# Redesigning an antibody against a bacterial metallopeptidase family protein

The target is a metallopeptidase family protein from a Nocardioidaceae bacterium: MLPGPLSPDARAAGPTSREEFDELVLSLVDRLGGRLEAELADVEFGTEDVPQVPTDWIDEPVPFGSHVRAGNRTPARIVLFRRPIEARTNTRLERAALVNEVLVEHIADLLGRDPAEIDP

The starting antibody Fv, with heavy (HC) and light (LC) chains each numbered sequentially: VH: QVQLQQSGAELARPGASVKLSCKATGYTLTNHFLQWVKQRPGQGMEWIGAISAGLDIIRYTQKFKGKATLTADKSSSTAFMQLRSLASEDSAVYYCARDESTNDDSITQYWGQGTTLTVSS VL: QAVVTQESALTTSPGETVTLTCRSSTGAGDLVTELNWVQEKPDHLFTGLIGGTSNRAPGVPARFSGSLIGDKAALTITGAQTEDEAIYFCALETIIPAVFGGGTKLTVL

The predicted pose of the binder on its target:
Amino acid sequence: MLPGPLSPDARAAGPTSREEFDELVLSLVDRLGGRLEAELADVEFGTEDVPQVPTDWIDEPVPFGSHVRAGNRTPARIVLFRRPIEARTNTRLERAALVNEVLVEHIADLLGRDPAEIDP
Amino acid sequence: QVQLQQSGAELARPGASVKLSCKATGYTLTNHFLQWVKQRPGQGMEWIGAISAGLDIIRYTQKFKGKATLTADKSSSTAFMQLRSLASEDSAVYYCARDESTNDDSITQYWGQGTTLTVSS
Amino acid sequence: QAVVTQESALTTSPGETVTLTCRSSTGAGDLVTELNWVQEKPDHLFTGLIGGTSNRAPGVPARFSGSLIGDKAALTITGAQTEDEAIYFCALETIIPAVFGGGTKLTVL
């Protein structure tokens, strides 16, 4: 059922799905940053609703995240894609687990380390 | 109706390996995390790890990294836990348990009957 | 690592209200942490009761309720019944492994 005048749900007054996702990602970045503060100091983290994929992205899975290495004038950046992640998860803890996995994979690639070194 | 049927009791010698199974019926194994729990008499409960075959995520308690290996076979709807380098402290009852979603929260609602592992020389 | 502390044992009588508590040494107030209650009856019969601190699992009697007060969680049984005699585990679940309390043995006399 779509939200309507007969739905006094407190969720309608609370944070949006996007705000909840962003807070979740921030919480997980902070947890990883506690152990990797120096290594992640120059890495930016962001979220987007959907990935921008090349027009020839056929037969490939929709990505959960991406990263760009640091450039001449830009820091390295990791981006999580909200809608693909939300489509694959049914609970807050499942979304947190998938977000954490995606973060660890991209951080590991950026730093040239085994994922197990990032999140032991 | 959701059911988790675990394999039968195991007797093993120190140093050996054992593979315990947990067959899921009444739901699609790939849609939920399946957790593994160890219980020794008088020692309470220890979480070993969890696997989501659908998300391709496997997580372990630090104590059990290197000791336990979690896998799943989607075609048989069966999850497995291998324990290696068995020692007397590995003697316990092992449970698989499935999370259920209630209003966006996870609840470990469904439990298997347990598998007793005895490690003796 | 978190330590989850529960009363070792409590005694109540049929019809009484009893409250079991659960405290985590590391707290439970962030977005990636969830508190659960699990009941163990004789012959290793486990059932999940409460998730998300207060959400009752389907089929769990309404006399069971969960709440969070500060750094403590509470499982309240309003009008305890003899079949509620069991061990109750509190678990602090995160995307990292869950931590169980030692369990509270509830006796109903």

Every structure and every shift in binding described here is a computed prediction, not a measurement.

1. What do HC S101P and LC T33S do together? The serine only grazes target N90 and T91, and the threonine has no lasting contact. Result: The variant ranks better and becomes the working design. The proline rests against target N90, and LC S33 makes a backbone hydrogen bond to target R92. Two HC CDR1 hydrogen bonds also appear, from HC N31 to the target's R88 backbone and from HC H32 to target E94. Proline may stiffen its loop helpfully, though neither change can be credited alone.

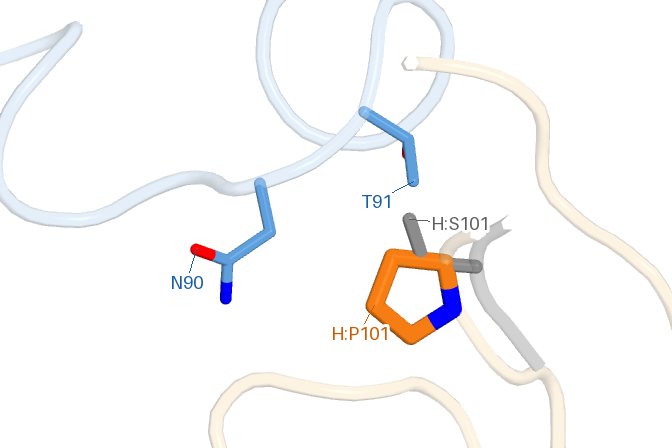
HC S101P, with the old side chain gray, the new one orange, and target N90 and T91 blue. Only one of the repeated predictions is pictured each time, with dashes for its possible hydrogen bonds; only those that persist from model to model count as bonds in the text.

2. What about HC P101S with LC L31R? The proline contacts target N90, while the leucine lies against target E23 and L24 and bonds to R92 through its backbone. Result: Binding is predicted to weaken, so the pair is dropped. The antibody shifts, the arginine merely brushes target S27, and both HC CDR1 bonds disappear. Lost packing at either position could be responsible, despite new contacts elsewhere.

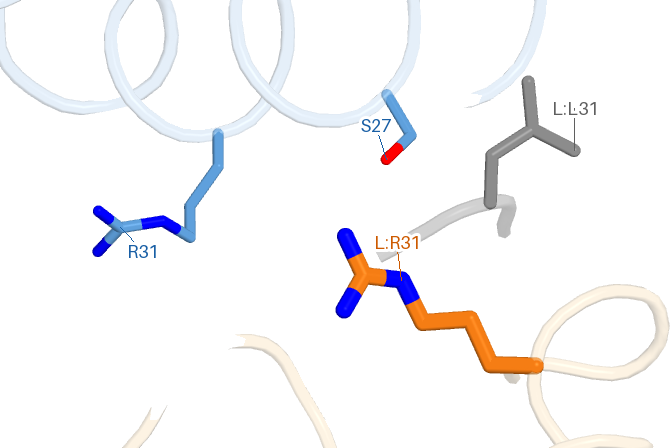
LC L31R near target S27 and R31, with the old binder overlaid on the new pose.

3. How does LC L31I fare in that leucine's place beside target E23, L24 and R92? Result: It ranks about the same, and leucine stays. Isoleucine preserves the packing and the backbone bond, suggesting that either branched hydrophobic shape fits.

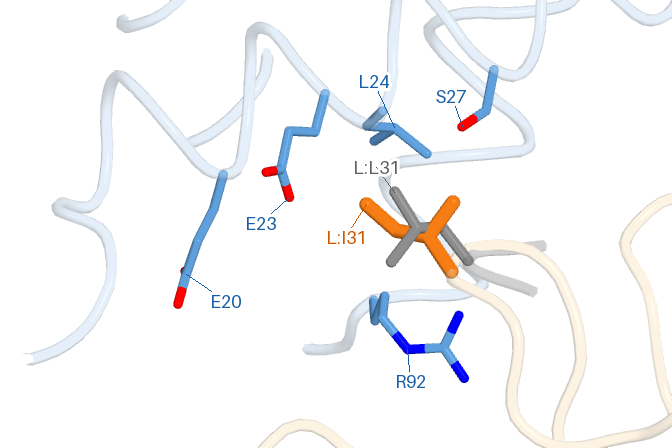
LC L31I among target E20, E23, L24, S27 and R92.

4. What happens with HC P101A and HC S106A? The proline meets target N90, and the serine hydrogen-bonds to target T91. Result: This variant ranks worse and is set aside. HC A101 hardly reaches target T91, HC A106 has no stable contact, and the HC CDR1 bonds go. Losing the rigid ring, the hydroxyl or both may be the cost.

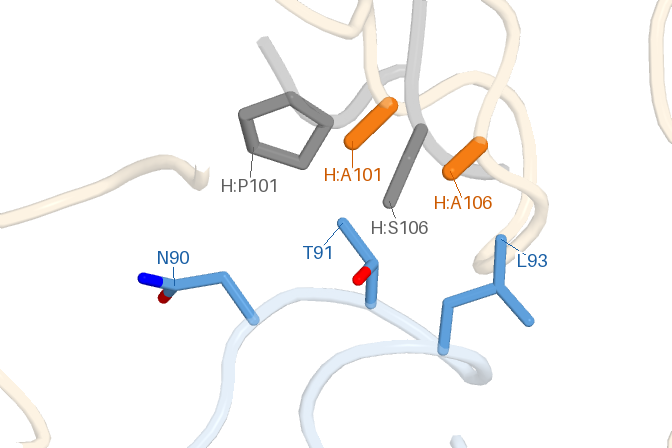
HC P101A and S106A with target N90, T91 and L93.

5. What if HC S106I alone replaces the serine bonded to target T91? Result: Predicted binding weakens sharply, so serine stays. Isoleucine finds no steady partner, and the HC CDR1 bonds vanish along with the bond from LC S33 to target R92. A bulky side chain without a polar group probably unsettles the surrounding loops.

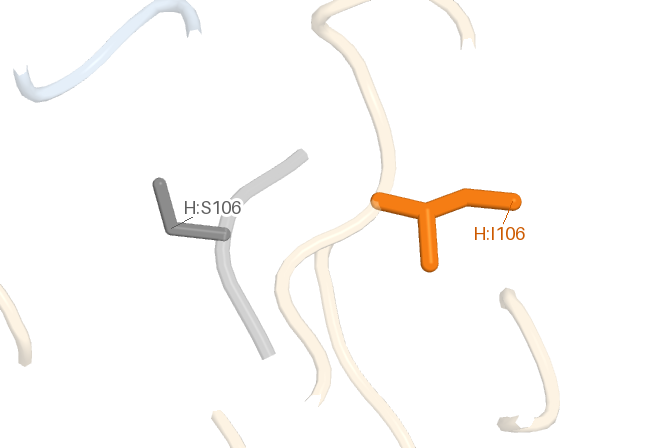
HC S106I, with the old binder overlaid on the new pose.

6. How about HC D104L with HC S106Q? Both original residues touch target T91. The aspartate also forms a salt bridge with target R95 and a backbone bond with R92, while sitting near the like-charged E20. Result: The pair ranks far worse and is discarded. Leucine loses steady contact, glutamine just skims target R92, and the HC CDR1 bonds to target R88 and E94 break. The loop seems to have lost two polar anchors.

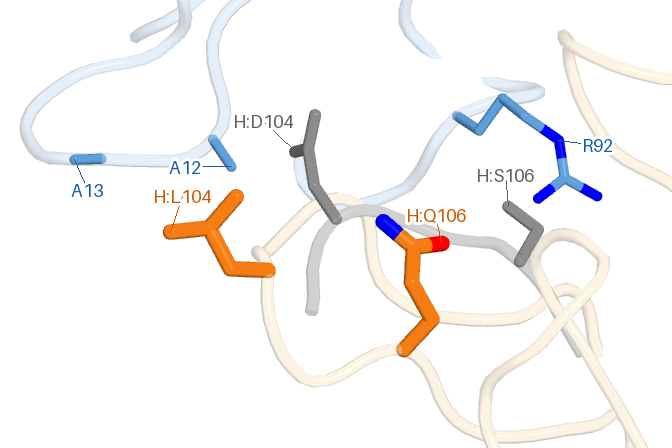
HC D104L and S106Q near target A12, A13 and R92, with the old binder overlaid on the new pose.

7. What follows from HC L55Q and LC S33R? The leucine leans on target R88 and T89, and the serine's backbone bonds to target R92. Result: The variant ranks far worse and is not kept. The antibody cannot be placed reliably, so contacts offer no explanation. One guess is that the new arginine is repelled by target R92.

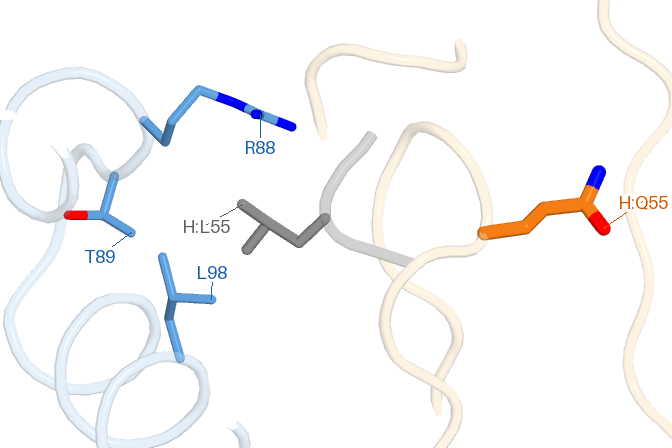
HC L55Q overlaid on the earlier pose, with target R88, T89 and L98.

8. What does HC D104L do alone, replacing the aspartate that engages target T91, R92 and R95? Result: It is predicted to weaken binding, and aspartate stays. The backbone bond to target R92 survives, but the salt bridge, the HC CDR1 bonds and the HC P101 packing do not. The negative charge probably matters, and the steeper fall in variant 6 suggests that HC S106Q adds its own penalty.

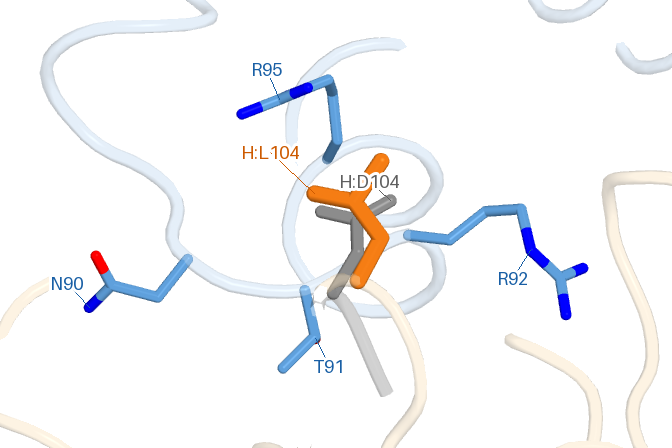
HC D104L with target N90, T91, R92 and R95.

9. Does LC E34D matter, shortening a glutamate that pairs with target R92 and touches L93? Result: The ranking holds roughly steady, and glutamate is retained. Aspartate still touches target L93 but gives up the salt bridge. HC D105 now pairs with target R92, which may compensate.

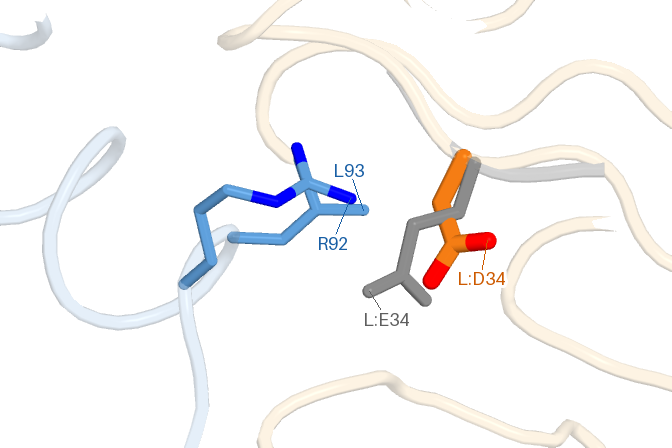
LC E34D beside target R92 and L93.

10. How does HC I57W fare where isoleucine nestles against target A97, L98 and E101? Result: A large weakening is predicted, so isoleucine stays. Tryptophan reaches target A97 and E101 but not L98, and the HC CDR1 bonds are lost. Its broad ring may keep the heavy chain from seating closely.

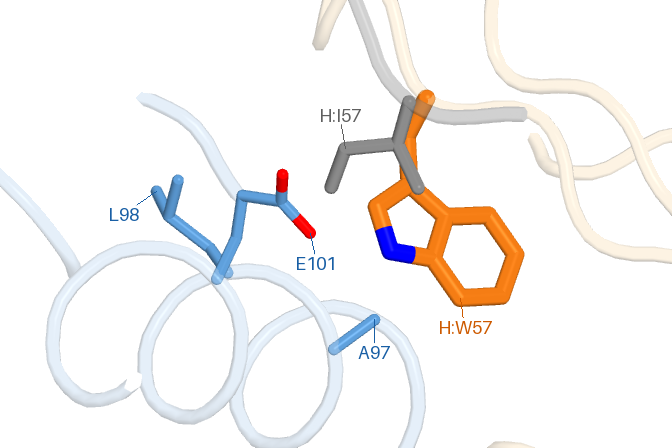
HC I57W with target A97, L98 and E101.

11. And HC D105L, at an aspartate that only brushes target T91? Result: Predicted binding is essentially unchanged, and the working design stands. Leucine makes the same glancing contact, although HC P101 loses its packing with target N90, as does LC I96 with target R31. This charge appears more dispensable than that of HC D104.

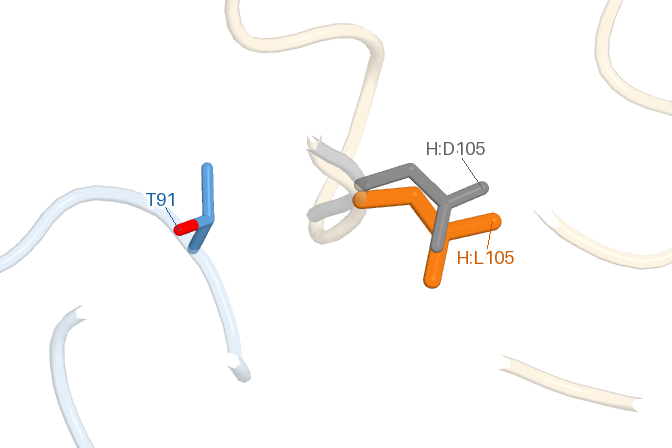
HC D105L beside target T91.

12. What comes of HC R59A with LC V32Y? The arginine grazes target A97, and the valine sits against target L28. Result: The pair ranks far worse and is dropped. No trustworthy pose emerges, leaving the cause open. Tyrosine may be too bulky, or the arginine may matter more than its light contact suggests.

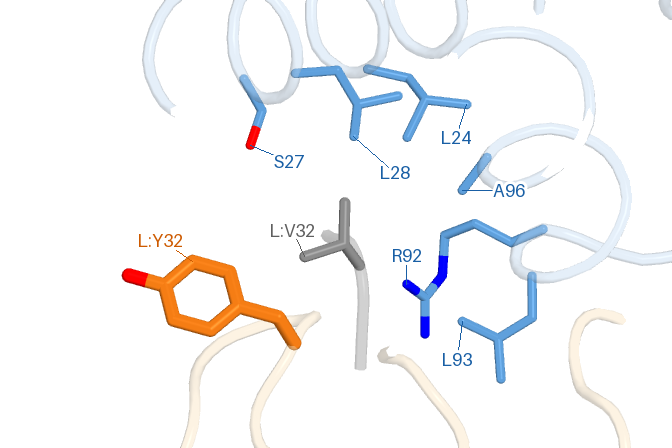
LC V32Y overlaid on the earlier pose, near target L24, S27, L28 and L93.

13. What about LC V32L, at the same valine beside target L28? Result: It is predicted to strengthen binding and joins the working design. Leucine keeps target L28 and also reaches S27 and R31. Its extra carbon plausibly fills space along this helix.

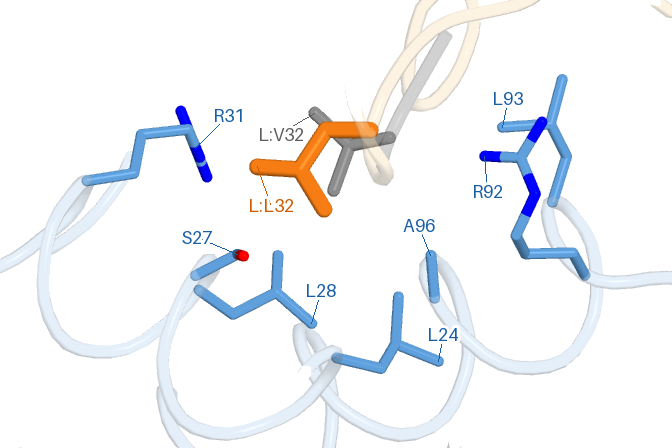
LC V32L near target L24, S27, L28 and R31.

14. How does HC S106N compare with the serine that hydrogen-bonds to target T91? Result: The two rank about level, so serine remains. Asparagine keeps the bond and adds packing against the same threonine. Taken with the alanine, isoleucine and glutamine variants, this suggests a preference for short polar side chains.

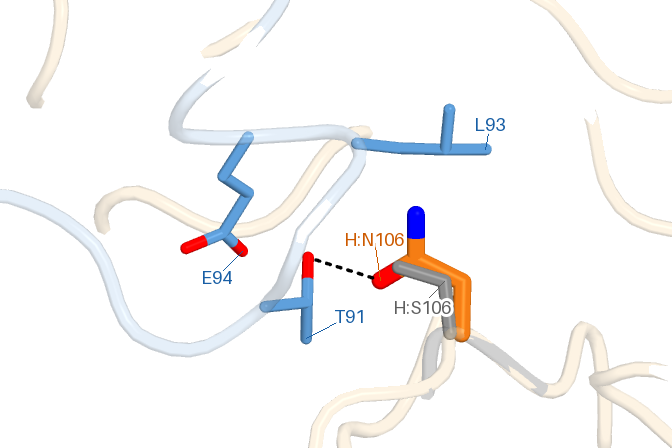
HC S106N with target T91, L93 and E94.

15. What do HC I57F and HC P101E do? The isoleucine touches target A97, L98 and E101, and the proline touches target N90. Result: The variant ranks far worse and is rejected. Like tryptophan, phenylalanine misses target L98. Glutamate still meets target N90, but the HC CDR1 bonds to target R88 and E94 go, and HC D99 approaches the like-charged target E94. Aromatic bulk, a looser loop or charge repulsion could each contribute.

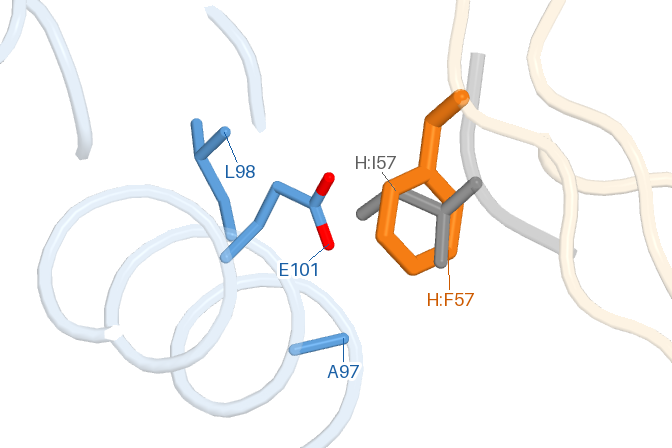
HC I57F with target A97, L98 and E101.

16. What if LC L31I is paired with LC T94D? The leucine contacts target E23, L24 and R92, while the threonine has no regular partner. Result: The ranking barely moves, and neither change is adopted. Isoleucine keeps leucine's contacts, and aspartate forms a salt bridge with target R31, which no longer lies close to HC R59. These contacts do not explain the lack of gain.

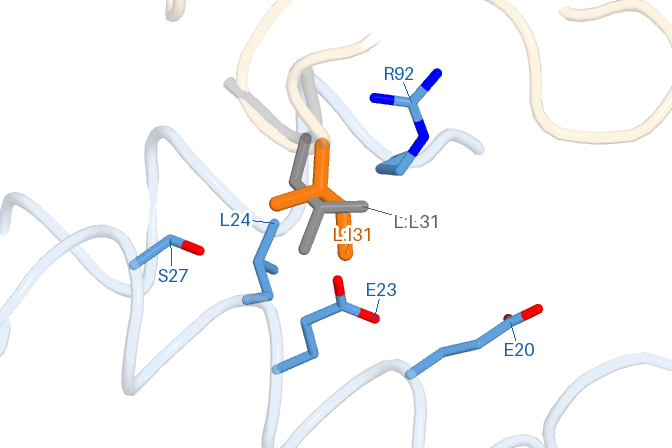
LC L31I among target E20, E23, L24, S27 and R92.

The best design is variant 13, which carries HC S101P, LC T33S and LC V32L. It ranks far better than the start, with a confidently predicted interface: VH: QVQLQQSGAELARPGASVKLSCKATGYTLTNHFLQWVKQRPGQGMEWIGAISAGLDIIRYTQKFKGKATLTADKSSSTAFMQLRSLASEDSAVYYCARDEPTNDDSITQYWGQGTTLTVSS VL: QAVVTQESALTTSPGETVTLTCRSSTGAGDLLSELNWVQEKPDHLFTGLIGGTSNRAPGVPARFSGSLIGDKAALTITGAQTEDEAIYFCALETIIPAVFGGGTKLTVL

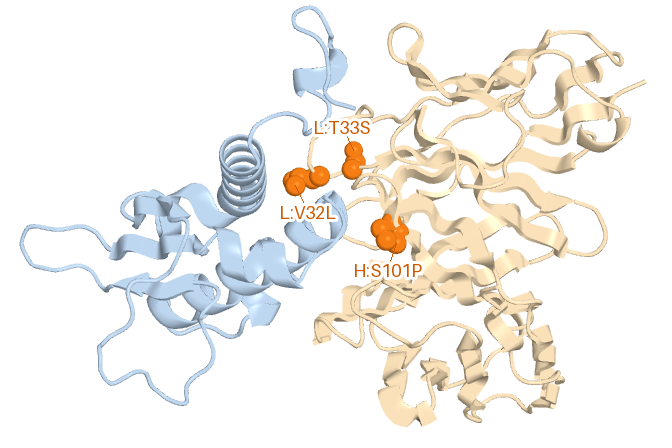
The final complex, with the target pale blue, the antibody pale orange and the changed side chains as orange spheres.

The predictions favor a binder that grips target R88 through R95 with well-placed polar groups. That means an acid at HC 104 for target R95, a short hydrogen-bonding side chain at HC 106 for target T91, and backbone bonds from LC 31 and LC 33 to target R92. HC P101 and LC S33 are favored as a pair, and the HC CDR1 bonds that arrive with them repeatedly disappear in poorer variants.

Against the target's helices, the predictions favor medium-sized aliphatic side chains: leucine or isoleucine at LC 31, leucine at LC 32 and isoleucine at HC 57. They argue against aromatics at HC 57 and hydrophobic replacements at HC 104 or HC 106. HC L55Q, HC R59A, LC L31R, LC V32Y and LC S33R also warrant caution, though each is seen only alongside another change.